Side-chain changes at the interface of a minibinder with a polyketide cyclase family protein

The surface covered by the binder consisted of a largely hydrophobic helical stretch and an adjoining region of strands and loops, where nonpolar side chains lay among charged ones. It belonged to a protein of the polyketide cyclase / dehydrase and lipid transport family. All structures and binding outcomes described here were computed, not measured.

The target sequence was: MAIEGSASIEINAPIDRVYAIAADVEGSPRWQPEIKTAVPIEHGPNGEQTYVKTTVDSKVKTMQSDLRFSYDAPTGLSWRQEEGDLKEVRGSWEFVDLGDGRTKATYNLYVDLGRKLGMVIRGPLVDLMRKQLCDTMPGKLKGFVEAE

The starting binder, 63 residues long with three helices, was: SIEELFREALDTARRLTNNDDDDDDDDDEGSDGLSEETLELALAFLAYFAAFFGIDFDELLQQ

Co-folded model of the target and the binder:
């Protein structure tokens, strides 16, 4: 069973500013409270965070995902899990300059829980998790960008 | 109810873990039991998401 979705929002900020905040993966916990830490350990020629070790806390254990990032400034970035607790994780942001200091931001997410977790986390619960992980994400970025 | 969804998932994880402890009848490749490591991960996901919906996961675990 996979958690998969796409959600968009219009942000009242220039595309370069929206992109800069999204591309600062180390800073993600400030506006994505679900992420405990994001620690970049590899960088590209222009300082891009290309390999980032992330953790997410729960009351039971800290969950881990090592993500490899690719960047296309200012129009987008994407990532995939290279090592971690889940079978497969992929995601991306896409940004479109709407003019007049406004940006359309689209978040895409794909998470494969794997067979064993998928036997436990099913149907309606997957829908709730998609809403929390994906459908609400553009609003978090918008809120953070516009509050600064 | 959202709480019932979490209870059902937790009950399922418990059932699958109990099956994983049976070493006499699990000679097939298709064992559907959860290892202890997989159970812990499942519980971590449930606990993480329960918090967003105001569900006391510690109380669910006590059942």
């Amino acid at each position: 069973m996979a958690i998969e979705g796409s959600a968009s929002i219009e942000i009242n900020a220039p595309i370069d500013r929206v992109y800069a905040i999204a591309a600062d993966v180390e800073g993600s916990p400030r506006w994505q409270p679900e992420i405990k830490t994001a620690v970049p350990i590899e960088h590209g020629p222009n300082g891009e965070q290309t390999y980032v070790k992330t953790t997410v806390d729960s009351k039971v254990k800290t969950m881990q995902s090592d993500l490899r990032f690719s960047y296309d400034a200012p129009t987008g970035l994407s990532w995939r899990q290279e090592e971690g607790d889940l079978k497969e994780v992929r995601g991306s942001w896409e940004f479109v300059d709407l003019g007049d200091g406004r940006t359309k931001a689209t978040y895409n997410l794909y998470v494969d829980l794997g067979r064993k977790l998928g036997m436990v986390i099913r149907g309606p619960l997957v829908d709730l998790m998609r809403k929390q992980l994906c459908d609400t994400m553009p609003g978090k970025l918008k809120g953070f960008v516009e509050a600064e | 109810s959202i709480e019932e969804l979490f209870r059902e998932a937790l009950d399922t994880a418990r059932r699958l873990t109990n099956n994983d402890d049976d070493d006499d009848d699990d000679d097939d490749e298709g064992s559907d039991g959860l290892s202890e490591e997989t159970l812990e991960l499942a519980l971590a996901f449930l606990a993480y998401f329960a918090a967003f919906f105001g569900i006391d996961f510690d109380e669910l675990l006590q059942q």

The binder's first helix lay along the target from Met119 to Leu128, and the following loop hydrogen-bonded to target Lys116. Its second helix spanned both parts of the surface, from target Val60 and Met63 to Met129 and Leu133. Binder Asp58, in the third helix, paired with target Lys59. Each trial applied script-chosen edits to the best design so far.

Trial 1 changed leucine 16 to phenylalanine, phenylalanine 45 to leucine and phenylalanine 49 to tyrosine, and the variant was predicted to engage the target less strongly than the starting design. Binder positions 16 and 49 kept their partners, while Leu45 retained target Met63 and Ile121 and exchanged Leu86 for Leu117. These modest shifts did not explain the decline, and the edits were dropped.

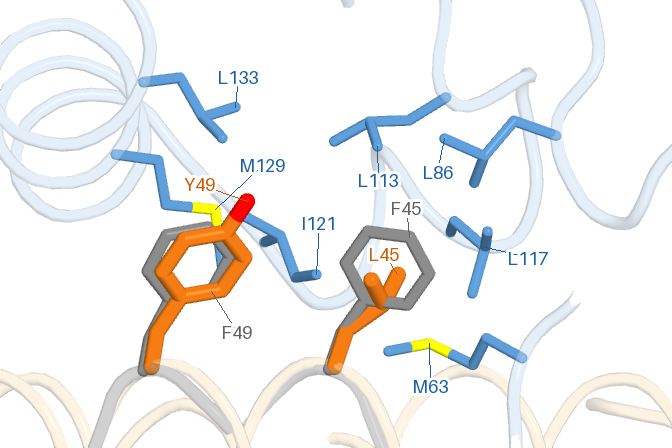
Phenylalanine 45 to leucine and phenylalanine 49 to tyrosine near target Met63, Ile121 and Met129, with old side chains gray, new ones orange and target residues blue. Here and below, any dashes link polar atoms that lie close in one sampled model; the text follows the consensus of the predictions, so the two can differ.

After trial 2 changed phenylalanine 45 to isoleucine, tyrosine 48 to phenylalanine and phenylalanine 53 to tyrosine, the binder was expected to bind more tightly. Binder Ile45 left target Met63 and Leu86 for Leu117 and Met129, keeping Ile121. Binder Phe48 stayed against target Glu34, Val56 and Met63, and Tyr53 added a hydrogen bond to the backbone of target Leu128. Either that bond or a better fit of the branched isoleucine may have helped, and all three edits were carried forward.

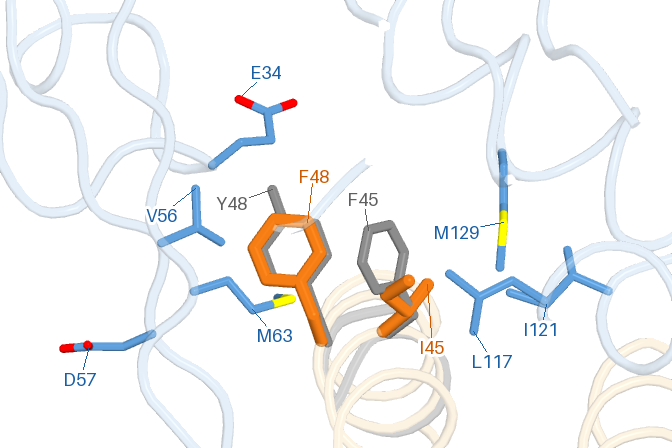
Phenylalanine 45 to isoleucine and tyrosine 48 to phenylalanine, with target Glu34, Val56, Met63, Leu117, Ile121 and Met129.

Given alanine 9 to isoleucine, glutamate 40 to aspartate and isoleucine 45 to serine, the variant of trial 3 was expected to fall far short of the best design so far. It could not be placed reliably on the target. A small polar serine would plausibly suit target Leu117, Ile121 and Met129 poorly, although the edits facing target Val120 and Lys61 may also have contributed.

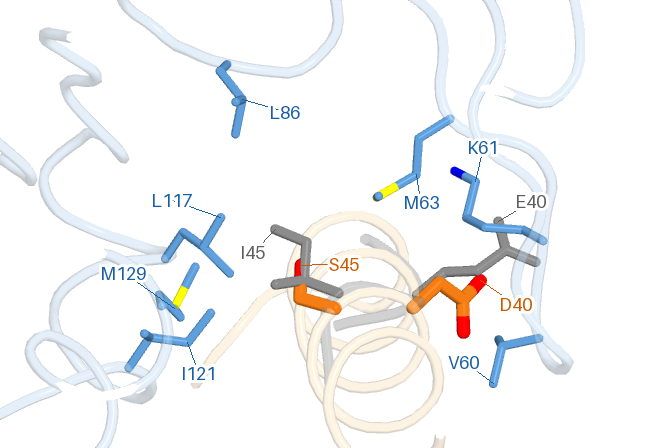
Isoleucine 45 to serine and glutamate 40 to aspartate, with target Lys61, Leu117, Ile121 and Met129.

In trial 4, alanine 13 to proline, leucine 43 to valine, aspartate 56 to glutamate and phenylalanine 57 to leucine were predicted to reduce affinity greatly. No dependable bound arrangement emerged. Binder Ala13 had rested on target Val120 and Leu43 on target Val60, whereas the other two residues were peripheral. Proline lacks a backbone hydrogen-bond donor and may have distorted the first helix.

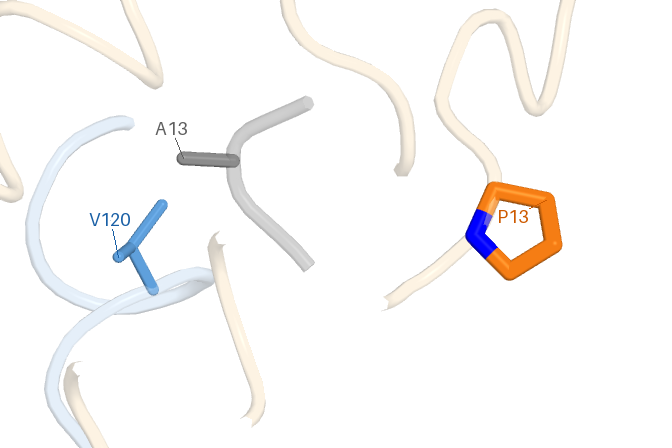
Alanine 13 to proline beside target Val120, with the variant laid onto the earlier design's pose.

Trial 5 combined alanine 9 to leucine, threonine 12 to isoleucine, alanine 13 to methionine and aspartate 58 to glutamate, and the modelled variant engaged the target far less strongly than the best design so far. Binder Leu9 met target Arg122 and Leu125 instead of Val120, and Ile12 also reached that arginine. Binder Met13 remained on target Val120, and Glu58 kept the salt bridge to target Lys59. Added bulk may have prevented the first helix from seating closely.

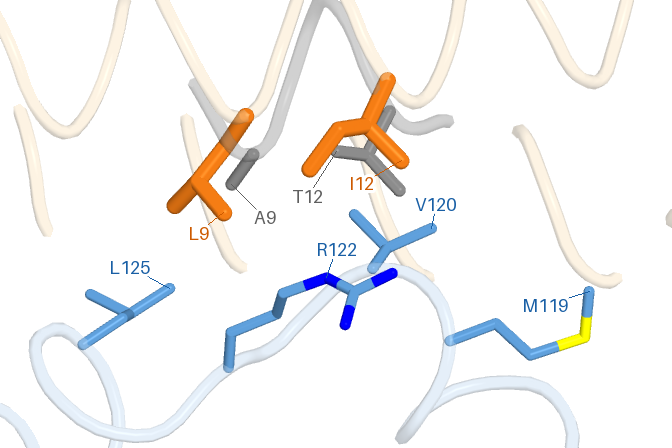
Alanine 9 to leucine and threonine 12 to isoleucine, with target Met119, Val120, Arg122 and Leu125.

After leucine 41 to asparagine, alanine 44 to methionine, phenylalanine 48 to lysine and aspartate 56 to tryptophan in trial 6, the binder was expected to bind much more loosely. Its placement became uncertain. Binder Leu41, Ala44 and Phe48 had all surrounded target Met63, with Ala44 close enough for a backbone hydrogen bond to target Ser58. Introducing polarity, bulk and charge together probably disrupted this cluster.

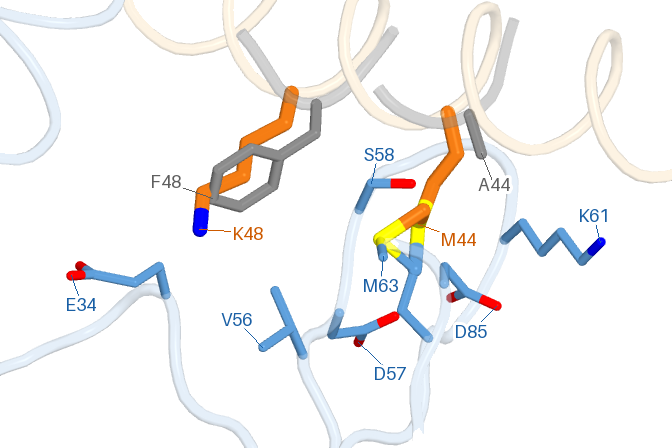
Alanine 44 to methionine and phenylalanine 48 to lysine, with target Glu34, Val56, Ser58, Lys61 and Met63.

Given threonine 12 to tyrosine, alanine 13 to phenylalanine and phenylalanine 48 to serine, the variant of trial 7 was predicted to fall well short of the best design so far. With no trustworthy complex, the cause could only be inferred. The new rings may have crowded target Val120, while serine could hardly cover target Val56 and Met63 as phenylalanine had.

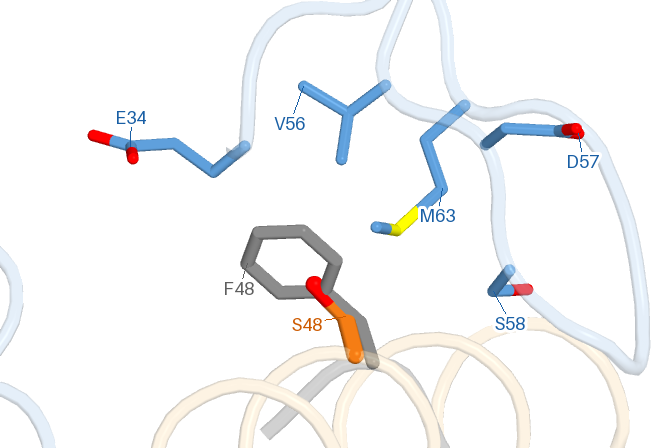
Phenylalanine 48 to serine, with target Glu34, Val56 and Met63.

In trial 8, leucine 34 to glutamine, glutamate 40 to isoleucine and tyrosine 53 to methionine were predicted to reduce affinity sharply. Binder Gln34 no longer rested on target Lys116, and the backbone hydrogen bonds from binder Ser31 and Gly33 to that lysine disappeared. Binder Met53 touched target Leu128 and Gln132 but lacked the tyrosine's hydrogen bond, while Ile40 stayed on target Lys61. A loosened loop, the missing hydroxyl or both could have been responsible.

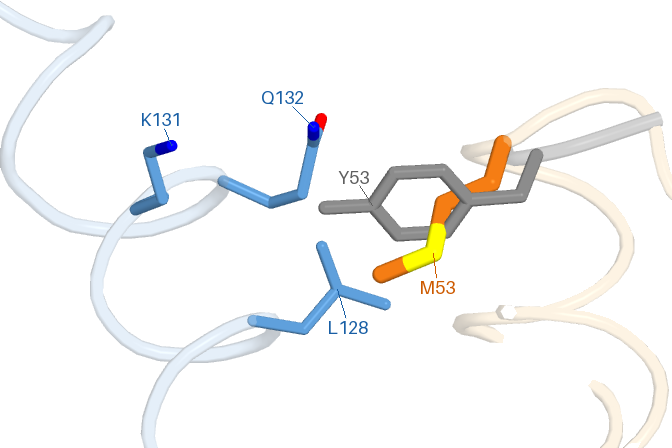
Tyrosine 53 to methionine, with target Leu128, Lys131 and Gln132.

Trial 9 changed phenylalanine 52 to lysine, and the variant was computed to engage the target more strongly than the best design so far. The ring had lain against target Pro33, Glu34 and Gln132. The lysine kept the glutamine contact and formed a salt bridge with the glutamate, while binder Tyr53 gained a hydrogen bond to target Gln132. Charge pairing at this polar edge apparently outweighed repulsion from nearby target Lys140, and the edit was carried forward.

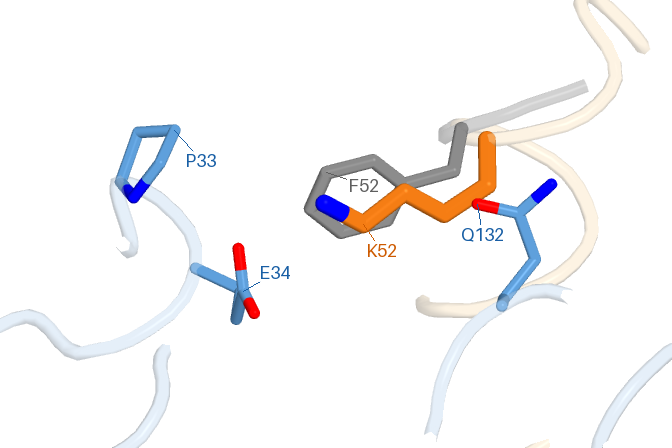
Phenylalanine 52 to lysine, with target Pro33, Glu34 and Gln132.

After alanine 9 to glutamate, alanine 13 to valine and glutamate 40 to aspartate in trial 10, much looser binding was predicted. Binder Glu9 left target Val120 for Ile121 and Leu125 and hydrogen-bonded to the backbone of target Arg122. Binder Val13 stayed on target Val120, but the shorter Asp40 only grazed target Lys61. Placing a carboxylate among nonpolar groups may have cost more than the new bond returned, and polar contacts from binder Ser31, Asp32 and Tyr53 were also lost.

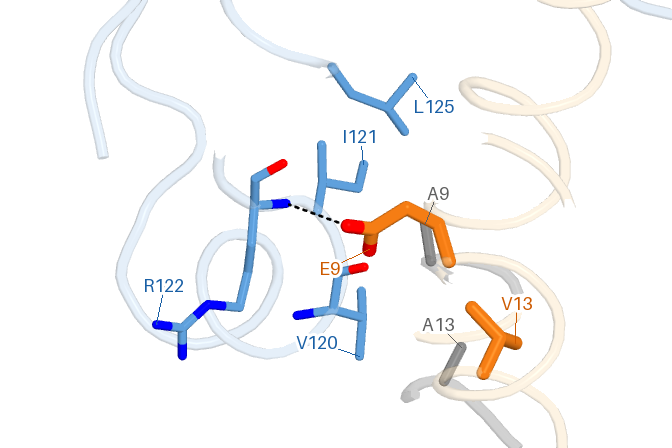
Alanine 9 to glutamate and alanine 13 to valine, with target Val120, Ile121, Arg122 and Leu125.

In trial 11, leucine 5 to isoleucine, threonine 17 to arginine, aspartate 32 to proline and leucine 39 to tyrosine were predicted to enhance affinity. Where leucine had touched only target Pro124, binder Ile5 also reached target Leu125 and Leu128. Binder Pro32 gave up a salt bridge with target Arg115 and most of the contact with target Met119, and binder positions 17 and 39 had no stable partners before or after. Broader nonpolar packing or a stiffer loop might explain the gain. All four edits were kept.

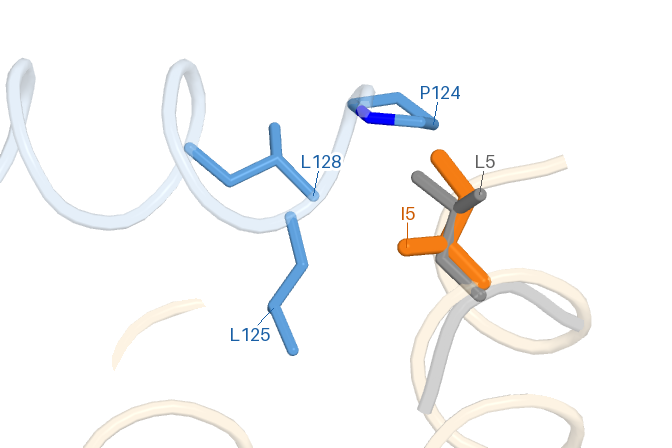
Leucine 5 to isoleucine, with target Pro124, Leu125 and Leu128.

The leucine 10 to isoleucine variant of trial 12 was predicted to engage the target about as strongly as the best design so far. Neither side chain at this first-helix position made lasting contact with the target, and the edit was not retained.

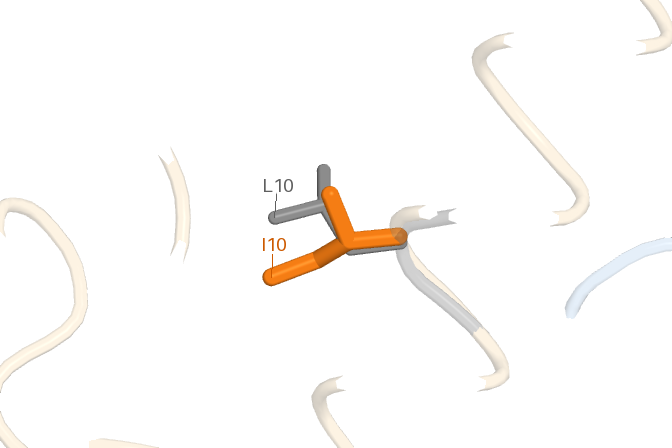
Leucine 10 to isoleucine, with no target residue close enough to be drawn.

After serine 31 to glycine, glutamate 36 to arginine and glycine 54 to asparagine in trial 13, the binder was expected to bind much as before. Binder Gly31 preserved the backbone hydrogen bond to target Lys116, and the other two positions stayed out of steady contact. These edits were also set aside.

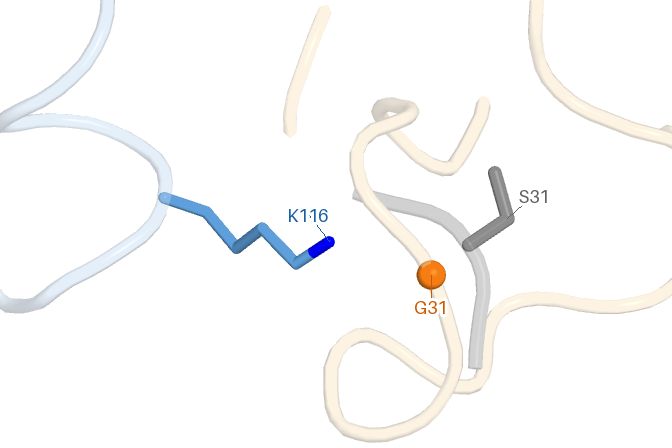
Serine 31 to glycine beside target Lys116.

Given leucine 46 to isoleucine, the variant of trial 14 was expected roughly to equal the best design so far. The leucine, in the second helix, had brushed target Val120 and Leu125, and isoleucine brushed only the former. New contacts from binder Phe6 to target Leu128 and binder Phe57 to target Val60 brought no evident benefit, and leucine remained.

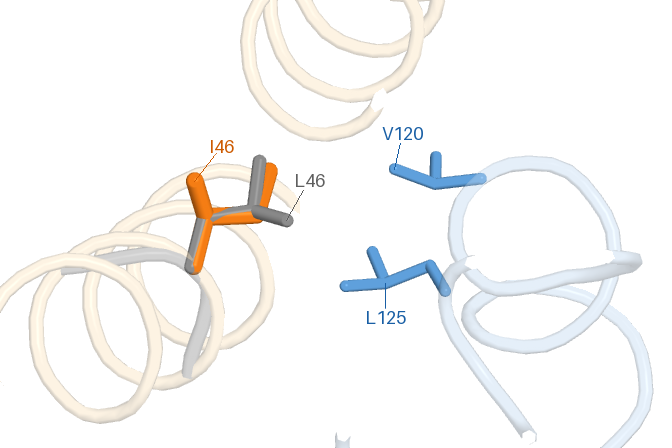
Leucine 46 to isoleucine, with target Val120 and Leu125.

In trial 15, alanine 51 to serine was predicted to preserve affinity. Although this second-helix position neighboured binder Lys52, neither residue tried there held a target contact, so the hydroxyl presumably had little to offer. The edit was not adopted.

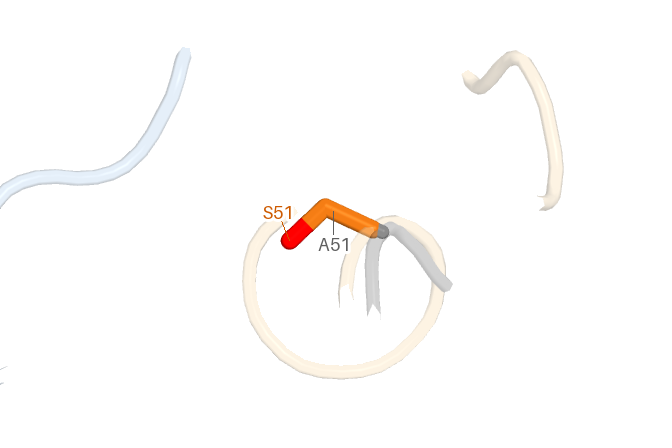
Alanine 51 to serine, with no target residue near enough to appear.

Trial 16 changed serine 31 to glycine alone, and the modelled variant engaged the target about as strongly as the best design so far. The hydrogen bond to target Lys116 again survived, consistent with a backbone interaction that did not need the side chain. Serine was retained.

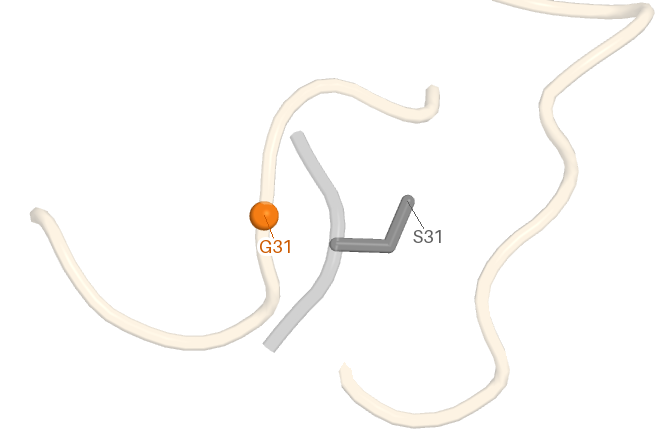
Serine 31 to glycine, with no target residue drawn.

After phenylalanine 6 to leucine, alanine 44 to proline, alanine 47 to valine and phenylalanine 48 to methionine in trial 17, the binder was expected to bind far more loosely. Binder Pro44 kept its packing partners but lost the hydrogen bond to target Ser58, and Met48 lost target Glu34 and Met63. Binder Leu6 scarcely reached target Leu125, although Val47 made fuller contact with target Lys59 and Val60. Binder Leu41 also left target Met63, suggesting a disturbed second helix, perhaps because of the proline.

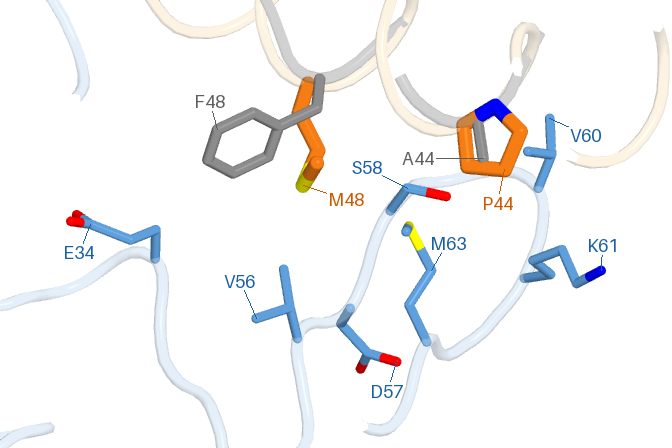
Alanine 44 to proline and phenylalanine 48 to methionine, with target Glu34, Val56, Ser58, Val60, Lys61 and Met63.

The best design overall arose in trial 11 and included the edits of trials 2 and 9. Its interface was confidently modelled, and it was predicted to bind far better than the starting design.

Its sequence was: SIEEIFREALDTARRLRNNDDDDDDDDDEGSPGLSEETYELALAILAFFAAKYGIDFDELLQQ

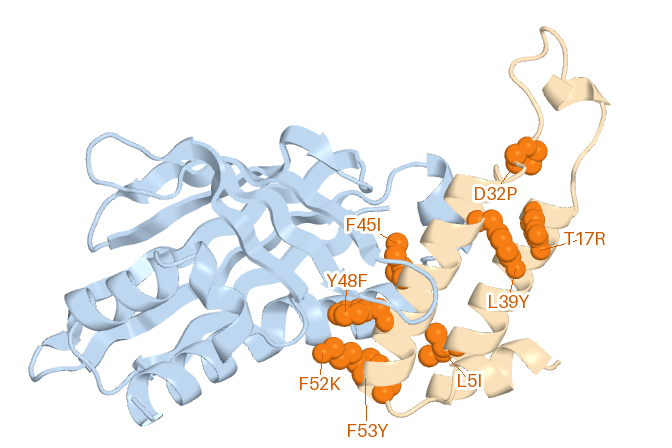
The whole final complex, with the target pale blue, the binder pale orange and side chains that differ from the start as orange spheres.

The predictions favored a hydrophobic face on the binder's second helix, with Leu41 and Phe48 around target Met63, Ile45 against target Leu117, Ile121 and Met129, and Phe49 against target Met129 and Leu133. A small Ala44 approached the target loop at Ser58. At the end of this helix they favored polar groups with partners, namely lysine at 52 opposite target Glu34 and tyrosine at 53 bonded to the backbone of target Leu128. Only the lysine's benefit was isolated by a single edit. Elsewhere, the preferred binder had isoleucine at 5, alanines at 9 and 13, and a loop holding target Lys116 through its backbone and Leu34.

The changes to avoid, each inferred from combined edits, were larger side chains at binder positions 9 and 13, proline within the contacting helices, and polar replacements at 34, 41, 45 or 48. Conservative edits at binder positions 10, 31, 46 and 51 left predicted binding essentially unchanged.